How does a small protein grip a surface that is partly greasy and partly charged? This site on DNA-3-methyladenine glycosylase from Apilactobacillus mixes aromatic rings and methionine with basic side chains and exposed backbone. Covering it means stripping water from both kinds of surface. Every structure and binding change here comes from computation, and none has been checked by measurement.

The target: MDIINYLSNDSTEKIAKKLLGNIISVKDNYGNIFNGYIVEDEAYLGINDRACHSYNNYHSSKNNSMYLRAGTIYIYSMFGHNLLNIITQSEGIPEGVLIRAVQPIKITDAMINNRNKNNYEITNGPGKLTQAFNINLNLNGKKLDEGQLSLDITNGAIPEHISSSARIGIKNKGMWDSKKLRFYVSANPYVSKIKMNNCNFKTYGWTNKENLKCNGQNFQY

The starting minibinder, 63 residues long and our first lead: DEEELRSLNEQFLDLKKIGNIDELESSPEVKEFIKKMARAQGLDKMEDGEERVFNFMVEIIKE

Predicted complex (target, then binder):
């Protein structure tokens, strides 16, 4: 299945769940390579979703990427933080998935230099992962299959259990405040705001068939 | 405007020093800053655009 079909063949809610365990890869302008499993994301359901930037078909120069075809990168930048969204659905249907946390396959010196962290806080939040991976506004409007940012839907890991909750930071949006559109790999310590006693440090929440090592020392298909 | 966004991001660092969410929410200076940021981000004509900016600011401060 190609990436465009993968990002448009289901509801955006189901796509957000499927994305968990897939690999985000970035090659920056200095030749550094960053790879991580998606461990937490949020679905934004477009024109009826009061939390979505496209609510009520709002369309500006700033959110134009949301209206482009599946696999478009939408970078939202505010307060010095970049938020990575992967656009879903056909062109003109402004839905997407916010990537909130990744588990690095390998924590590199470049990643540590970008974040000044070498623990779970290196990538356990939506602005943290983009800083660690050097993802910024130059990618806005670009396509996943064309350049510096790629999504690997073939060689990822499989979550043993997916947890859901309300989206973080959504308030005063009626029923949308509590709608369970945040998804994460249960027991993975890179999930934002997770308590350490709720983590499984042996498996990181992945199935045994993936044979994954903690902190990205080995990657197996 | 890149220069205006840079100036607003620098102002955010100063406002972040307040640290208390209730004080930030009631501050006239913060309210004016939120209005300017919403306009610069293309959110000024969106329903509740200023509230979205403030809520995002709060999430950043909590980090």

Swaps are always in the binder, and target residues are identified as such.

What does F56R do to recognition of the target?

Prediction: Recognition suffers. In helix 4, F56 rests against the target's M78, F79 and L83. Arginine reaches the same residues but brings a charge into a greasy patch, which probably costs more than its packing repays.

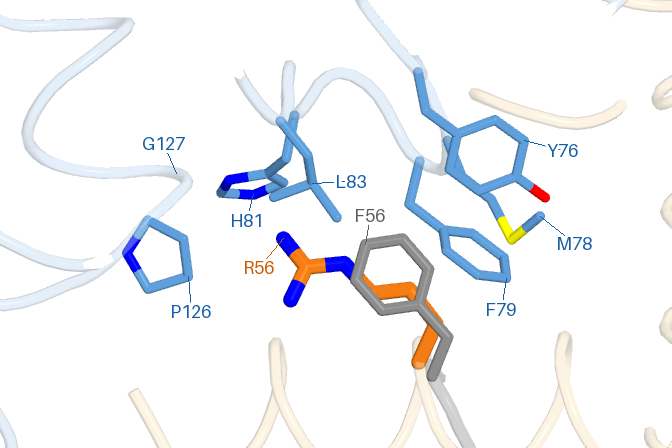
F56R beside the target's M78, F79 and L83, with the old side chain gray, the new one orange and target residues blue. The close-ups each come from a single predicted structure, whose polar contacts are dashed; only those that persist from model to model count as bonds in the text.

Can Q41N+M46H+R52L out-bind the current lead?

Prediction: Yes, it can. In helix 3, N41 keeps glutamine's hydrogen bond to the target's S77 backbone. In the following loop, H46 retains methionine's packing on the target's H53 and Y58, adds Y55, and hydrogen-bonds to the C52 backbone. In helix 4, R52 bonds to the target's backbone but sits near its positive K173; leucine gives up those bonds and packs against A51 and K173. Less repulsion and a closer loop may both help, though we cannot divide the credit. All three swaps carry forward.

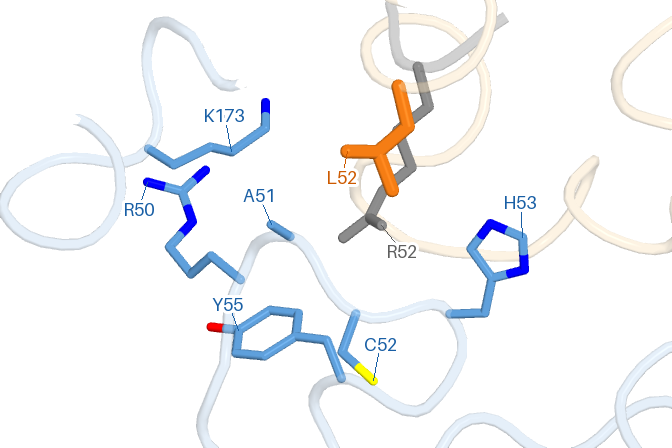
R52L with the target's R50, A51, C52 and K173.

Is L43F+D44L+V53A likely to gain or lose affinity?

Prediction: Likely to lose a great deal. In the lead, loop residue L43 meets the target's H53, D44 grazes its Y58, and V53 in helix 4 sits on its M78 and F79. The candidate finds no reliable binding position, so crowding at 43 or a cavity at 53 remains conjecture.

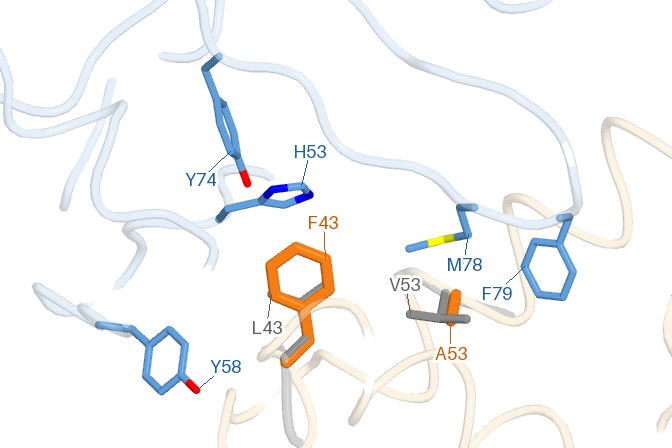
L43F+V53A with the target's H53, M78 and F79.

Imagine the current lead with N41W+K45I+M57L. How would its affinity compare?

Prediction: Much lower. Again, no convincing complex emerges. The swaps replace N41, bonded to the target's S77, K45, lying on its Y58, and M57, touching its F79. Tryptophan may be too large for 41, but it is not tested alone.

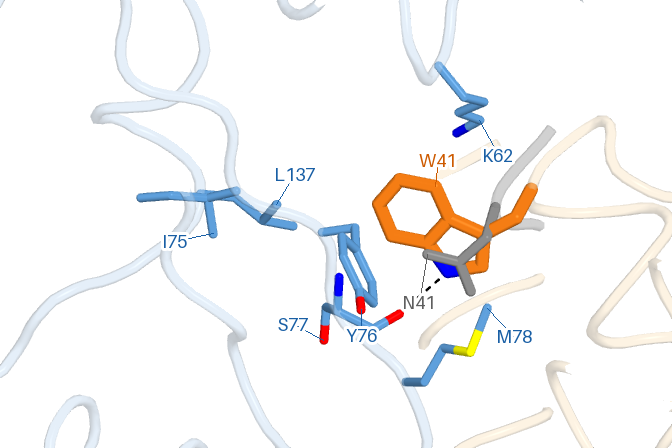
N41W with the target's Y76, S77 and M78.

Does K62F push affinity up or down?

Prediction: Sharply down. K62, late in helix 4, lies near the target's K171, so removing its charge looks attractive. Yet phenylalanine finds no stable partner, and packing is lost between binder E59 and target G169 and between binder N9 and target F79. New polar contacts appear too, so the contacts do not explain so large a drop.

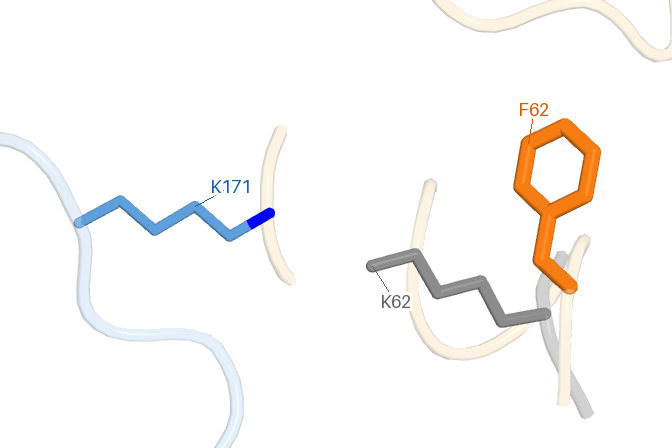
K62F near the target's K171.

True or false: with F12M+D44L+K45Y, the binder holds on less well than the current lead?

Prediction: True, far less well. In helix 1, methionine still touches the target's F79, as F12 does. Position 44 stays marginal, while tyrosine at 45 largely loses lysine's packing on the target's Y58. Weaker contact at either aromatic ring could contribute.

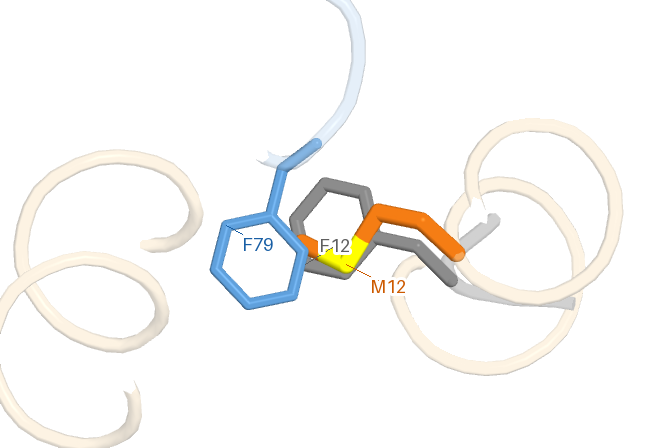
F12M beside the target's F79.

How does I34D affect recognition?

Prediction: Recognition suffers. I34 in helix 3 only brushes the target's F79, and aspartate makes no lasting contact. That small loss explains little; perhaps aspartate, a poor helix former, unsettles the binder itself.

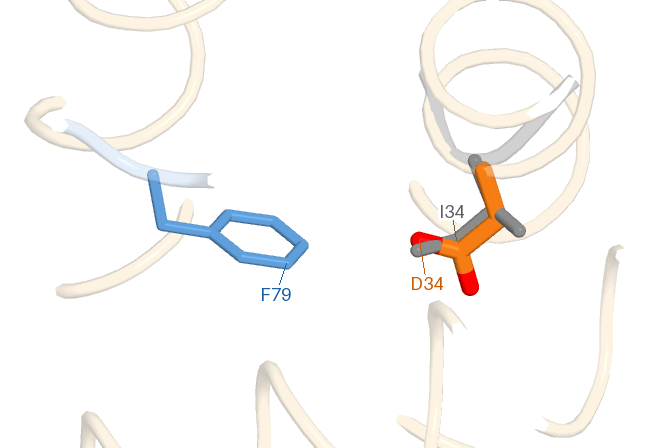
I34D near the target's F79.

Can A40E+D48K+E51D bind more tightly than the current lead?

Prediction: No, it falls far short. E40 gains a backbone hydrogen bond to the target's K62. But loop residue D48 pairs with the target's R50 and K173, whereas lysine sets a like charge beside R50. Shortening E51 loses its bonds to the target's N172 and K173. Poorer charge matching is a plausible cause, though no swap is isolated.

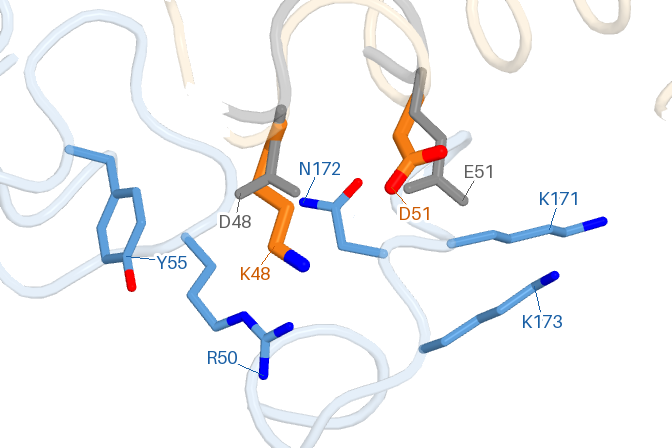
D48K+E51D with the target's R50, N172 and K173.

Should we expect F12V+M57E+E63A to gain or lose affinity?

Prediction: To lose heavily, with no dependable complex to inspect. In the lead, F12 and M57 both meet the target's F79, while terminal E63 hardly reaches the target. Shrinking one greasy partner and charging the other may leave that ring poorly covered.

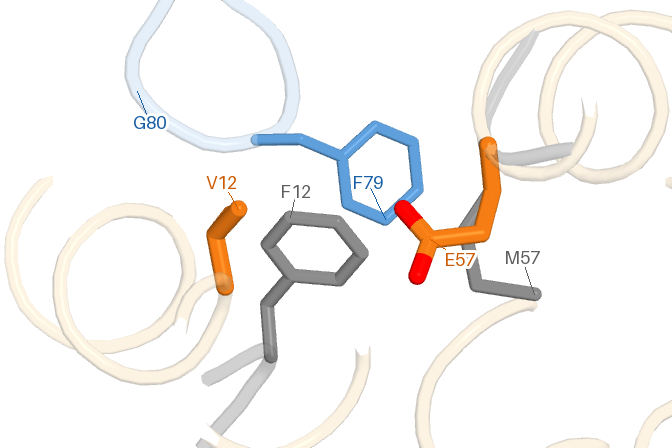
F12V+M57E beside the target's F79 and G80.

Suppose the lead carries F12V+E47L+N55D. Where does its affinity stand?

Prediction: Much lower. V12 still reaches the target's F79, L47 turns a glancing contact with its Y55 into packing, and D55 stays peripheral. Meanwhile, binder G42 loses its hydrogen bond to target S60, and binder D48 its salt bridge to target K173. These losses may contribute, but no single swap can be blamed.

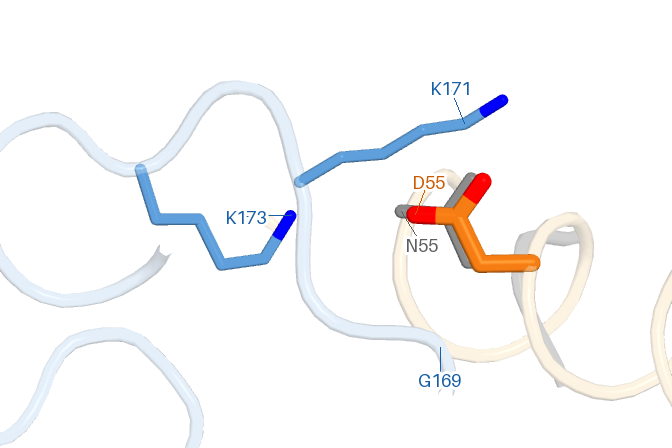
N55D near the target's G169, K171 and K173.

Which way does L5M+E51K+L52I move affinity?

Prediction: Neither way, it seems. Position 5 remains marginal, K51 merely packs on the target's N172, and I52 shifts to its H53. Both salt bridges to the target's K173 vanish, but binder E47 pairs with target R50, and binder N55 bonds to the target's K171 backbone. These gains may compensate. The lead stays.

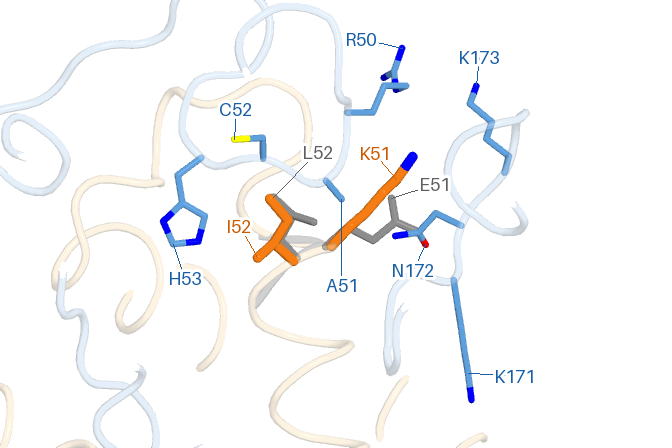
L52I+E51K with the target's H53, N172 and K173.

True or false: D44N weakens binding relative to the current lead?

Prediction: False; it binds about as well. Aspartate and asparagine both just skim the target's Y58, suggesting that this loop charge matters little. We keep D44.

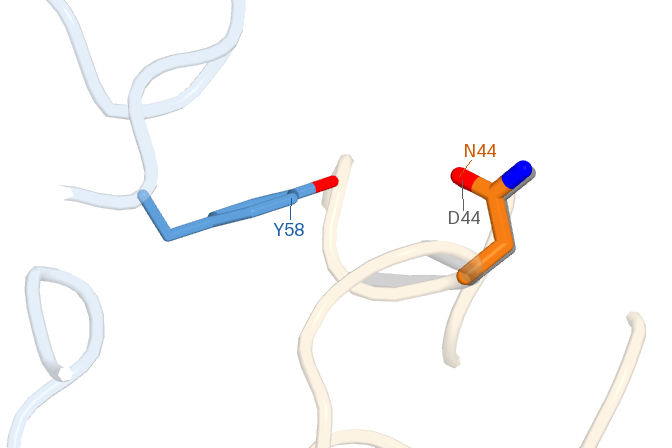
D44N near the target's Y58.

What might A40F mean for recognition?

Prediction: Recognition improves. Alanine in helix 3 scarcely reaches the target's K62, whereas F40 hydrogen-bonds to it through the backbone. Binder L5 also settles onto target S77, although N9 loses some packing. E40 makes the same backbone bond in a much weaker candidate, so that bond guarantees nothing; the ring may help seat the helix. A40F carries forward.

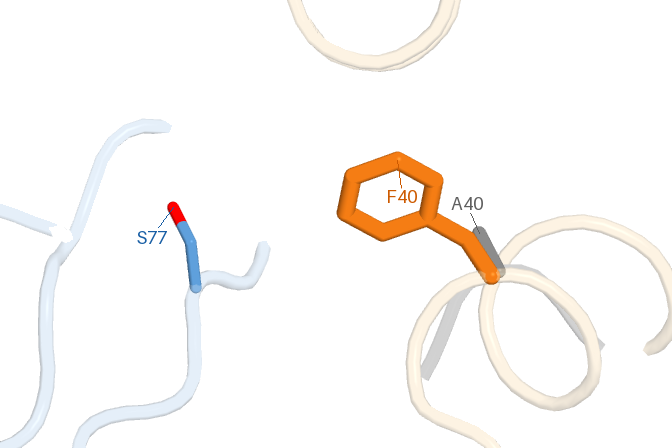
A40F with the target's S77.

Can I60V out-bind the current lead?

Prediction: Yes, it can. I60 in helix 4 touches the target's H81, while the smaller valine touches both H81 and F79. Binder F56 and E63 now reach that histidine too, E63 with a hydrogen bond. Trimming one carbon apparently lets the helix nestle closer. I60V is kept.

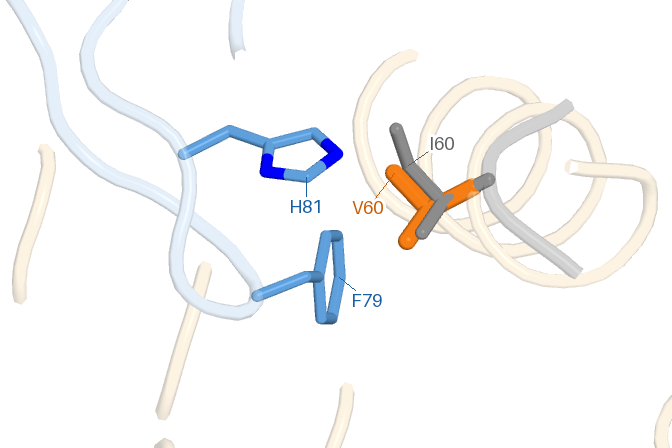
I60V beside the target's F79 and H81.

Is N41Y likely to gain or lose affinity?

Prediction: Likely to lose a great deal. Tyrosine keeps the bond to the target's S77 backbone and adds packing there. However, binder L5, N9 and M37 lose contacts with target S77, F79 and M78, respectively. The ring probably wedges its neighbours away, consistent with the poor result for the candidate containing N41W. N41 stays.

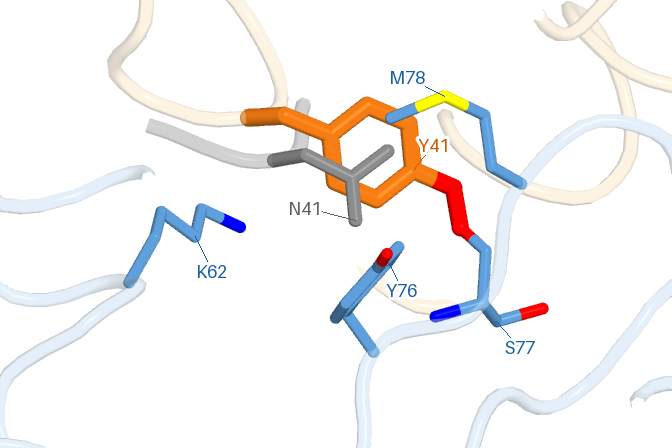
N41Y with the target's Y76, S77 and M78.

The best design carries A40F+Q41N+M46H+R52L+I60V and is predicted to bind far better than the start, with a confidently modelled interface.

Its sequence: DEEELRSLNEQFLDLKKIGNIDELESSPEVKEFIKKMARFNGLDKHEDGEELVFNFMVEVIKE

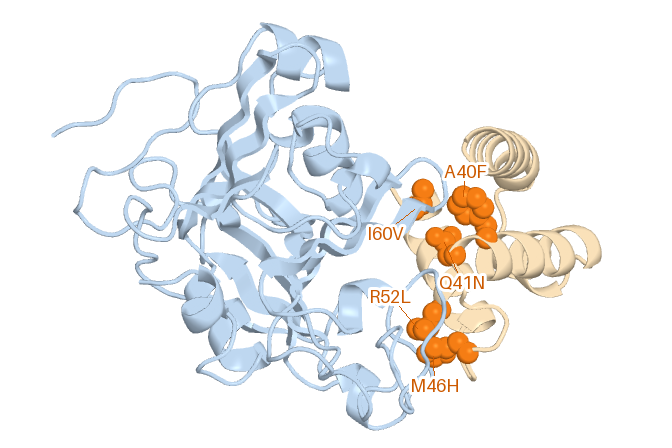
The final complex, with the target pale blue, the binder pale orange and side chains that differ from the start as orange spheres.

So what does this target want? The predictions favor a nonpolar cradle around its M78 and F79, built from binder F12, F33, M37, V53, F56, M57 and a compact V60. They favor phenylalanine at 40 and a small polar side chain at 41, with binder N9 and N41 bonding to exposed target backbone.

Beside that patch, the favored binder lays H46 against the target's H53, Y55 and Y58, and K45 along Y58. Neutral L52 and acidic D48 and E51 face the target's basic R50 and K173 region, although the salt bridges to K173 appear replaceable.

The predictions argue against arginine at binder position 56, aspartate at 34, a large ring at 41 and phenylalanine at 62. More tentatively, since these swaps come only in groups, they discourage lysine at 48 and replacing F12.